An aspartate at the end of a glycine-rich loop, just before a helix begins, marks this site on a 23S rRNA-associated protein from Rhodanobacteraceae. The binder is a nanobody, numbered sequentially along its chain rather than by an antibody scheme. All structures and outcomes here are computed, not measured.

Target sequence: MALKPGHYRLLVWQEAMRLVRQVYLVTDGMPGKERYGLQSQIRRAVTSIPSNIAEGAARGSKAEYMRFLQIARGSLMELDTQLLLGQDLGYLGYDDGLRSAMESVLVKLNGLISSKQTGGKRA

Starting nanobody: QVQLQESGGGLVQAGGSLRLSCAASGSPISSYQLTWYRQAPGKQREWVATMYINGGTMYASSVEGRFTLSRDNAKNTVYLQMNSLKPEDTAVYYCNLQLGRANYWGQGTQVTVSS

A model of the two together, with the target as the first chain:
């Protein structure tokens, strides 16, 4: 294992780490009754994003990297759904800064997944 | 009925500082998520910085390290301290308060940074 893992240089990983901090700030305002409910689910989804990017980057093949990037993107979609649920339930407000951060991560994930898909597929 | 009034904008040379104020009436600002946005002519509104209800702050990468949010609950006012200003910071700055579906905007204050 390297002392300075390569994923530390990935912009998408750095942005995902910042996104975790932001989501924790956002969800701190949710009612205590949701501590083990929606709040917990949101925090699990967001922490999975940088975790799966890092795990994919540590694997030795494009196919494995792709698989973990797709899992990270899935977690970002899960996060989006859960944040919308929080808004619908009145716990959370619309947050342009958070939406922008999520969009930036999504764009970078899609770019990486798209480039790996064309290089890794077989007929 | 929350009403917001921004002030403190103006013309400043690059490298200078301004402090914007957003005075609220009708409800305590401590109950809201507090956001500054900015908009240059012909461009989309850009998020600048947010203070969450718990007091934590996040900044856009273009302003982080140069801009600081604060609030004075006794004066019911939010501040944006802007240091090391650049010409690209030129915009109308808007204050926003949000709680769930409640969403309140000020009229904006112009900031112009000359080179």
């Amino acid at each position: 294992m390297a002392l300075k893992p390569g994923h530390y240089r990935l912009l998408v990983w750095q942005e995902a780490m910042r996104l975790v901090r932001q989501v924790y700030l956002v969800t701190d305002g949710m009612p205590g009754k949701e501590r083990y409910g929606l709040q917990s689910q949101i925090r699990r989804a967001v922490t999975s994003i940088p975790s799966n990017i890092a795990e994919g980057a540590a694997r030795g093949s494009k196919a494995e990297y792709m698989r973990f990037l797709q899992i990270a993107r899935g977690s970002l979609m899960e996060l989006d759904t859960q944040l919308l649920l929080g808004q619908d339930l009145g716990y959370l407000g619309y947050d342009d800064g958070l939406r922008s951060a999520m969009e930036s991560v999504l764009v970078k994930l899609n770019g990486l997944i798209s480039s790996k898909q064309t290089g890794g597929k077989r007929a | 009925q929350v009403q917001l009034q921004e002030s403190g904008g103006g013309l400043v040379q690059a490298g200078g500082s301004l402090r914007l104020s957003c005075a609220a009436s009708g409800s305590p600002i401590s109950s809201y998520q507090l956001t500054w946005y900015r908009q240059a002519p012909g461009k989309q509104r850009e998020w600048v910085a947010t203070m969450y209800i718990n007091g934590g702050t996040m900044y856009a990468s273009s302003v982080e390290g140069r801009f600081t949010l604060s609030r004075d609950n006794a004066k019911n006012t939010v501040y944006l301290q802007m240091n090391s200003l650049k010409p690209e910071d030129t915009a109308v700055y808007y204050c926003n308060l949000q709680l769930g579906r409640a969403n309140y905007w000020g009229q904006g204050t112009q900031v112009t940074v000359s080179s």

That aspartate is the target's Asp95. Substitutions are always in the binder, and each mutant is built on and compared with the running best, initially the starting nanobody.

Problem: What does Tyr52→Leu do in CDR2?

Solution: Predicted affinity falls sharply. The binder's Tyr52 hydrogen-bonds to target Gln22 and Asp95 and packs against target Leu25 and Val26. Leucine can make neither side-chain bond, which may matter in this design, and no reliable pose emerges.

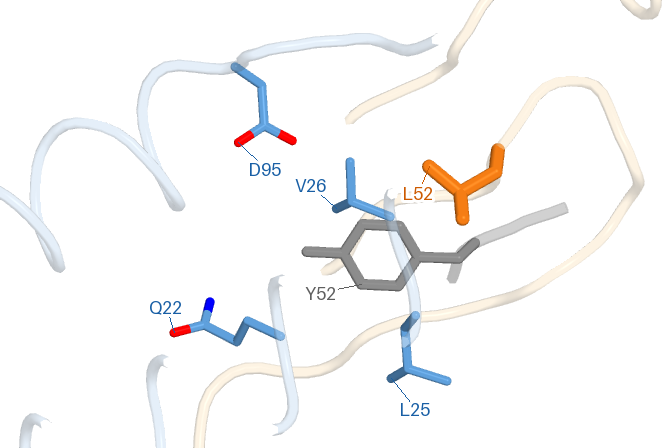
Tyr52→Leu near target Gln22, Leu25, Val26 and Asp95, with the old side chain gray, the new one orange and target residues blue. Throughout, dashed lines are the polar contacts of just the one model drawn; a bond that most other predictions lack is treated as absent in the text.

Problem: How does Tyr52→Trp + Gly100→Ala, spanning CDR2 and CDR3, fare?

Solution: It is predicted to be severely damaging. Tryptophan is bulkier than tyrosine and lacks its hydroxyl, while alanine adds a methyl where the binder's Gly100 skims the target loop from Gly90 to Tyr94. Without a dependable pose, the effects cannot be separated.

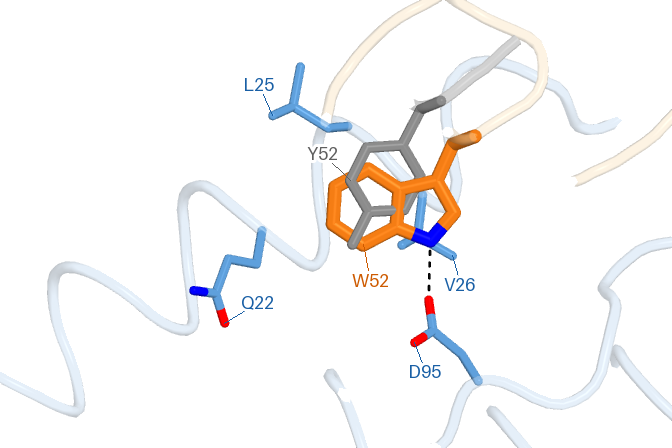
Tyr52→Trp beside target Gln22, Leu25, Val26 and Asp95.

Problem: What follows from Gln33→Arg + Met58→Glu, in CDR1 and CDR2?

Solution: Predicted affinity drops steeply. The binder's Gln33 hydrogen-bonds to target Asp95, and its Met58 rests against target Arg21, Gln22 and Leu25. The new charges look complementary, but no convincing complex forms; arginine may be too long, or methionine's nonpolar surface may be missed.

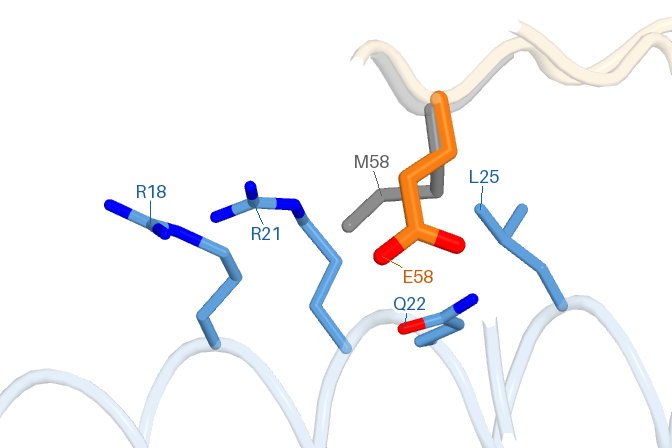
Met58→Glu, overlaid on the earlier pose, with target Arg18, Arg21, Gln22 and Leu25.

Problem: What happens with Tyr52→Phe + Gly56→Ser, both in CDR2?

Solution: The pair is predicted to be highly damaging. Phenylalanine keeps the ring but drops the hydrogen-bonding hydroxyl, and serine adds bulk where glycine grazes target Leu25. Either could explain why the pose becomes uncertain.

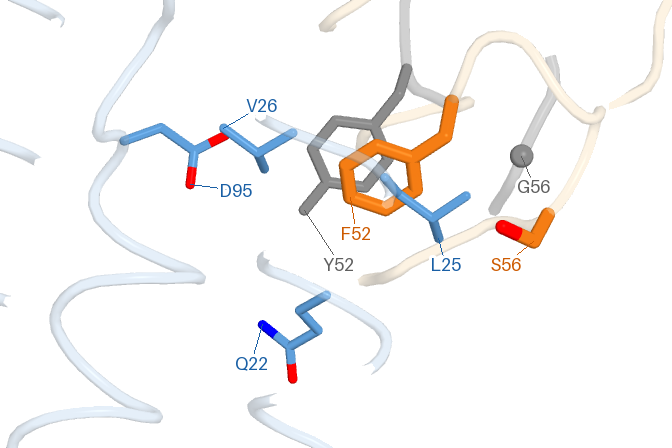
Tyr52→Phe + Gly56→Ser with target Gln22, Leu25, Val26 and Asp95.

Problem: What is the effect of Asn54→Asp + Arg101→Pro, in CDR2 and CDR3?

Solution: A large fall in affinity is predicted, with no trustworthy pose. The binder's Asn54 hydrogen-bonds to target Asp28, which an aspartate would probably repel. Its Arg101 only brushes target Gln87 and Asp88, but proline could distort CDR3.

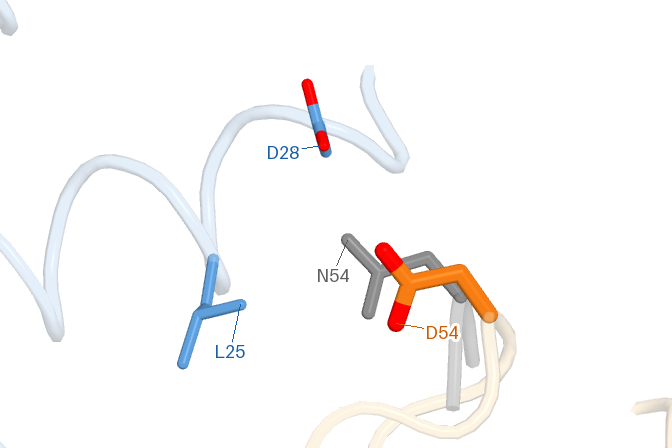
Asn54→Asp, overlaid on the earlier pose, with target Leu25 and Asp28.

Problem: How does Tyr52→Asn + Gly100→Ser compare?

Solution: Predicted affinity falls a long way. Asparagine is polar but lacks tyrosine's reach toward target Gln22 and Asp95, and serine may crowd the target loop. The mutant has no credible placement, and neither substitution can be blamed alone.

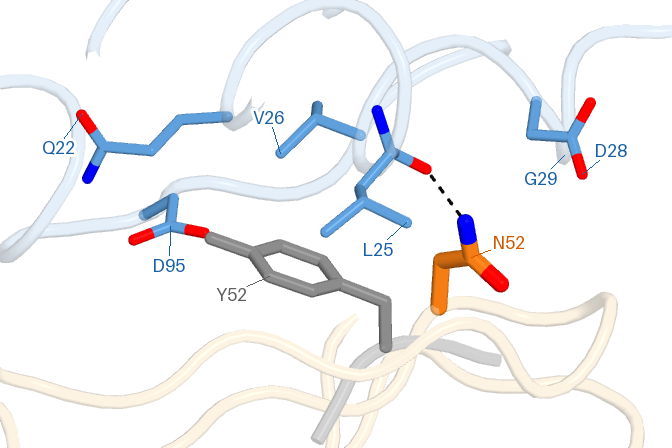
Tyr52→Asn with target Gln22, Leu25, Val26, Asp28, Gly29 and Asp95.

Problem: What about Tyr52→Phe + Gly100→Leu?

Solution: Severe damage is predicted, and the pose is unresolved. Besides removing the hydroxyl, this mutant puts a branched side chain near target Gly90, Leu92 and Gly93, where there may be little room.

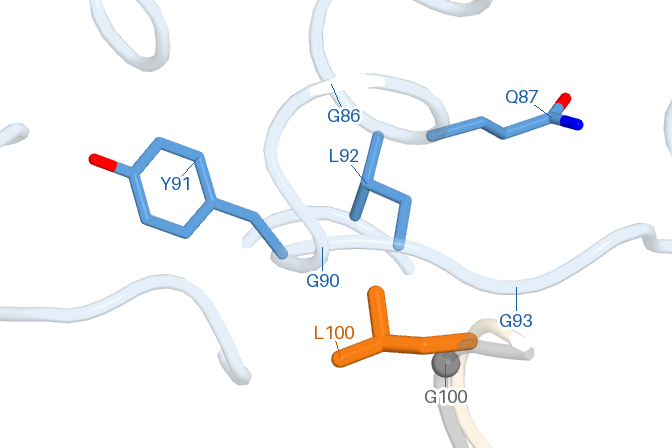
Gly100→Leu, overlaid on the earlier pose, with the target stretch from Gly90 to Gly93.

Problem: Where does Tyr52→Arg + Arg101→His lead?

Solution: Predicted affinity is far lower. Arginine could in principle pair with target Asp95, but may fit poorly against target Leu25 and Val26. Histidine replaces a marginal contact, and with no firm pose the cause stays open.

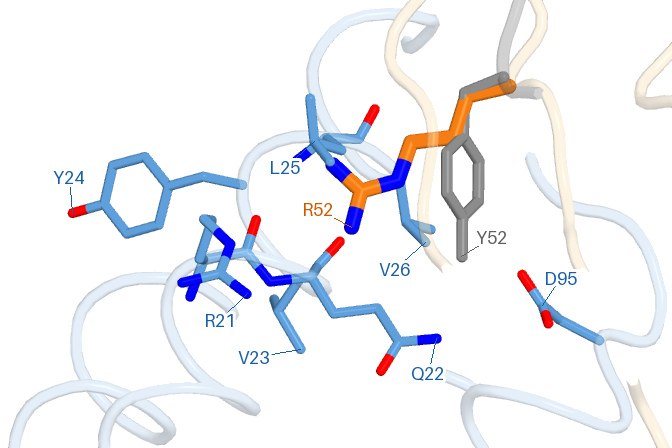
Tyr52→Arg, overlaid on the earlier pose, with target Gln22, Leu25, Val26 and Asp95.

Problem: What does Leu99→Trp + Arg101→Asn do in CDR3?

Solution: It is predicted to be advantageous and becomes the running best. The binder's Leu99 has no lasting contact, whereas Trp99 packs against target Gly29, Tyr91, Leu92 and Gly93. Glycines leave backbone exposed, which plausibly suits a broad, flat ring. The binder's Gln33 also gains packing on target Gly93, while its Asn101 merely grazes target Gln87. The substitutions share the result.

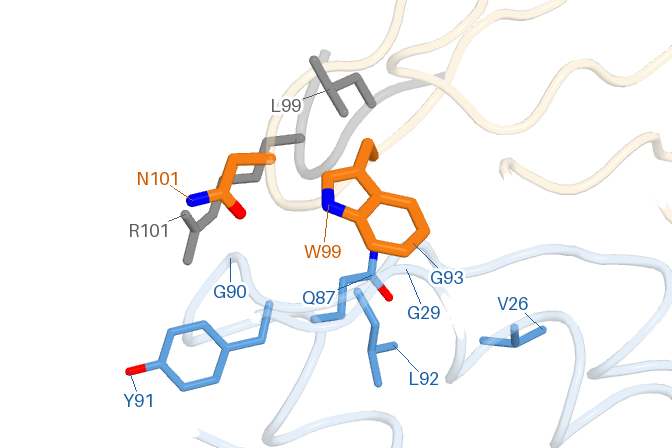
Leu99→Trp + Arg101→Asn with target Gly29, Gln87, Tyr91, Leu92 and Gly93.

Problem: How does Trp99→Arg fare?

Solution: Predicted affinity falls. Arginine holds none of the ring's contacts steadily. Among other losses, the binder's Gly100 gives up a backbone hydrogen bond to target Leu92, suggesting that tryptophan also helps seat the loop.

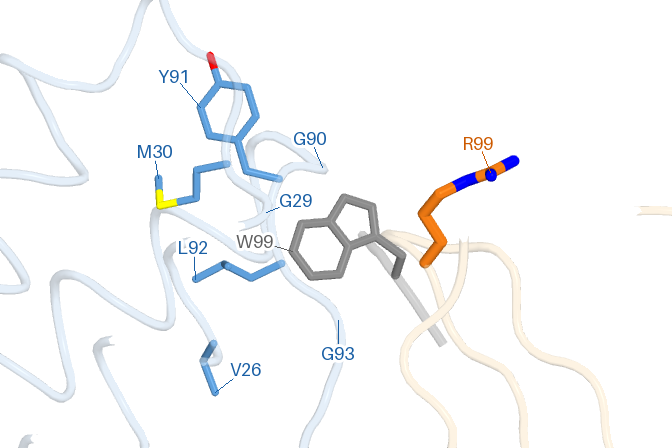
Trp99→Arg with target Gly29, Tyr91, Leu92 and Gly93.

Problem: What comes of Pro28→Val + Trp99→Phe, in CDR1 and CDR3?

Solution: This mutant is predicted to be damaging. Phenylalanine only brushes target Gly29, and the backbone bond to target Leu92 disappears. Binder position 28 makes no steady contact either way, so the smaller ring is the likelier cause.

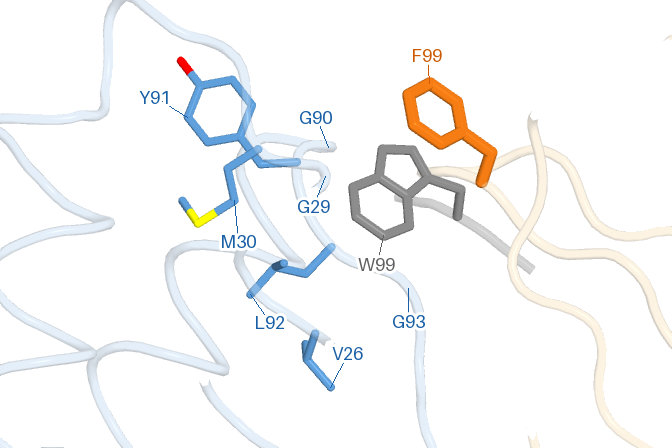
Trp99→Phe with target Gly29, Tyr91, Leu92 and Gly93.

Problem: What does shortening a CDR3 side chain with Gln98→Asn do?

Solution: Predicted affinity rises, making this the running best. Asparagine keeps glutamine's packing on target Tyr94 and the hydrogen bond to its backbone, while binder positions 98 and 33 both lose packing on target Gly93. The contacts do not explain the gain, though a shorter side chain has less flexibility to lose on binding.

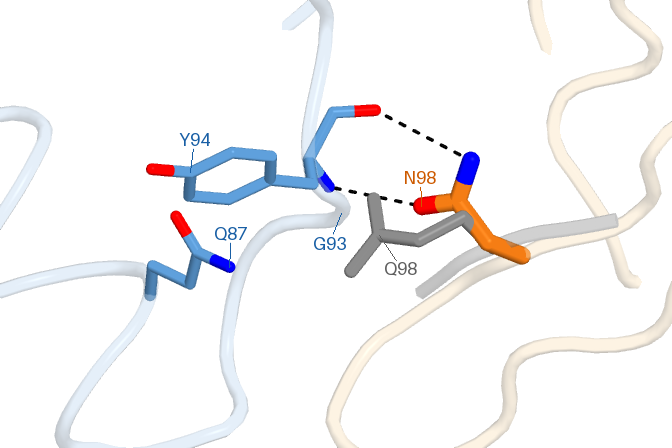
Gln98→Asn with target Gln87, Gly93 and Tyr94.

Problem: How does Pro28→Val + Trp99→Leu compare?

Solution: Affinity is predicted to fall. Valine makes no steady contact, and leucine retains only target Leu92 from tryptophan's patch, so being nonpolar seems insufficient. The binder's Thr57 also loses a backbone hydrogen bond to target Arg21.

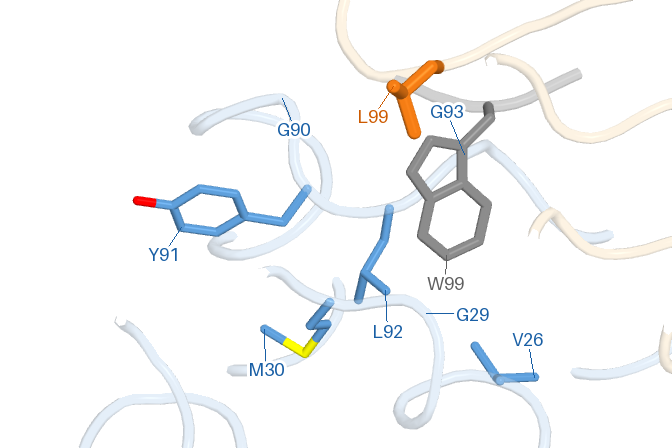
Trp99→Leu with target Gly29, Tyr91, Leu92 and Gly93.

Problem: What happens with Pro28→Val + Tyr52→Asn?

Solution: The pair is predicted to be advantageous and is carried forward as the running best. The binder's Asn52 gives up tyrosine's bonds to target Gln22 and Asp95, but hydrogen-bonds to the backbone of target Leu25 and packs against that residue. Binder Gln33 and Thr35 now bond to Asp95, perhaps using the vacated space, while binder Tyr37 loses a bond to target Asp96.

Val28 makes no steady contact, but its contribution cannot be excluded. The earlier Asn52 mutant carries Ser100 and lacks Val28 and the retained CDR3 substitutions, so the outcome at position 52 appears to depend on context.

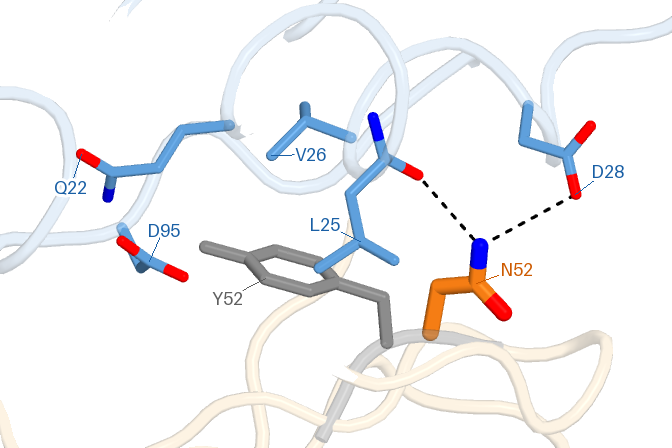
Tyr52→Asn with target Gln22, Leu25, Val26, Asp28 and Asp95.

Problem: What is the effect of Asn103→Ser in CDR3?

Solution: Predicted affinity falls sharply. Neither residue touches the target steadily, yet binder Gln33 and Thr35 lose their bonds to target Asp95, and some earlier contacts return. An indirect change in loop shape is one possible explanation.

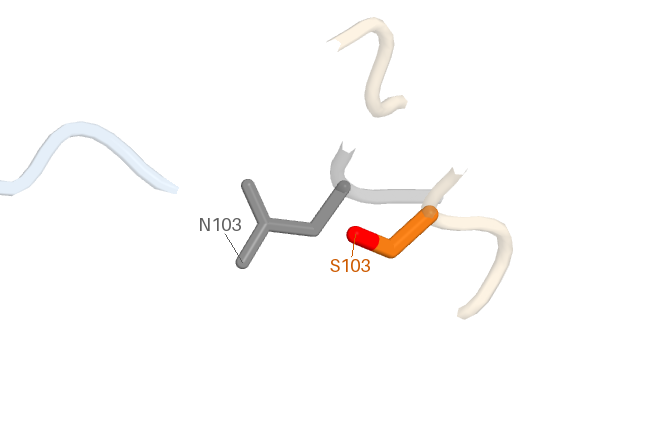
Asn103→Ser, with no target residue close enough to draw.

Problem: How does Ile53→Val + Asn101→Phe, in CDR2 and CDR3, fare?

Solution: It is predicted to be severely damaging, leaving no reliable pose. Valine trims a side chain that packs on target Gly29, and phenylalanine brings a nonpolar ring near the target's polar Gln87 and Asp88. Either could be responsible.

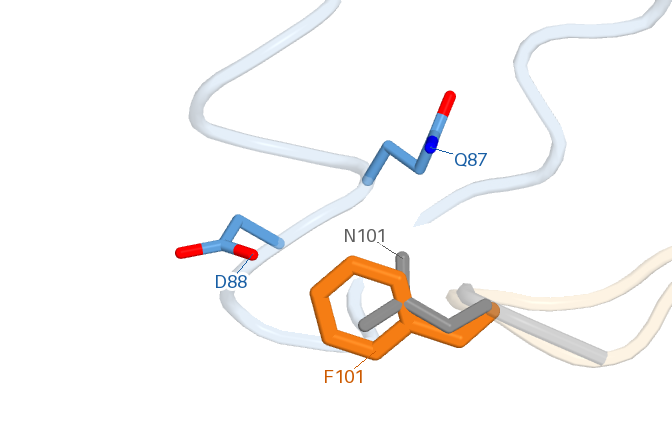
Asn101→Phe, overlaid on the earlier pose, with target Gln87 and Asp88.

Problem: What does Asn98→Ser do?

Solution: It is predicted to be tolerated, with about the same affinity, and the running best stays. Serine loses the hydrogen bond to the target's Tyr94 backbone and only skims target Gly93 and Asp95. Binder Tyr37 replaces Thr35 as a partner for Asp95, which may help compensate.

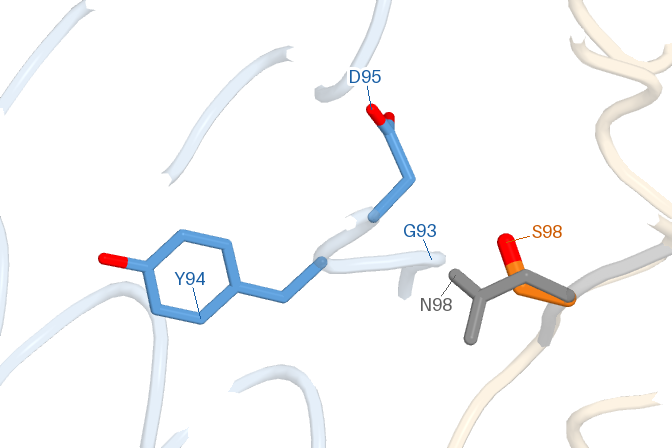
Asn98→Ser with target Gly93, Tyr94 and Asp95.

The overall best carries Pro28→Val + Tyr52→Asn + Gln98→Asn + Leu99→Trp + Arg101→Asn. Its modelled interface is confident, and its predicted affinity is far above that of the starting nanobody.

Final nanobody: QVQLQESGGGLVQAGGSLRLSCAASGSVISSYQLTWYRQAPGKQREWVATMNINGGTMYASSVEGRFTLSRDNAKNTVYLQMNSLKPEDTAVYYCNLNWGNANYWGQGTQVTVSS

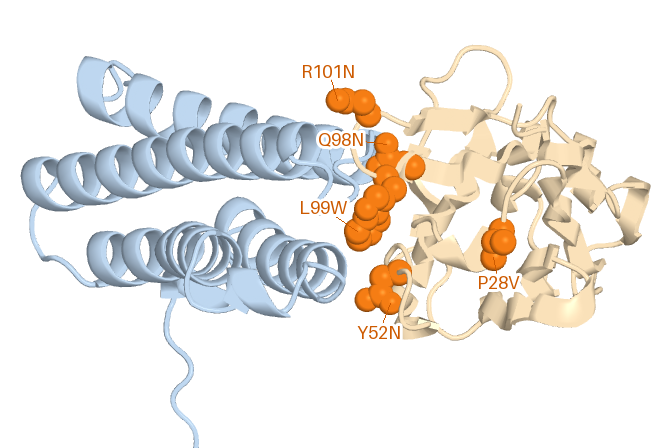
The final complex, with the target pale blue, the binder pale orange and side chains that differ from the start as orange spheres.

The predictions favor tryptophan at binder position 99, covering target Gly29, Tyr91 and Leu92, with Gly100 beside it bonding backbone to backbone with Leu92. They favor a short polar side chain at 98 and, in this context, asparagine at 52 against target Leu25. Neutral hydrogen-bonding residues meet the target's acids: Gln33 and Thr35 at Asp95, and Asn54 at Asp28. In the binder's framework, Arg45 forms a salt bridge with target Asp96, and Glu64 with target Arg18 and Arg21, though neither is tested by substitution.

The predictions disfavor arginine, phenylalanine or leucine at 99, serine at 103, and leucine at 52 in the starting design. Side chains at 100, an acid at 54 or 58, arginine at 33 and phenylalanine at 101 also look risky, but the evidence against them comes only from paired substitutions.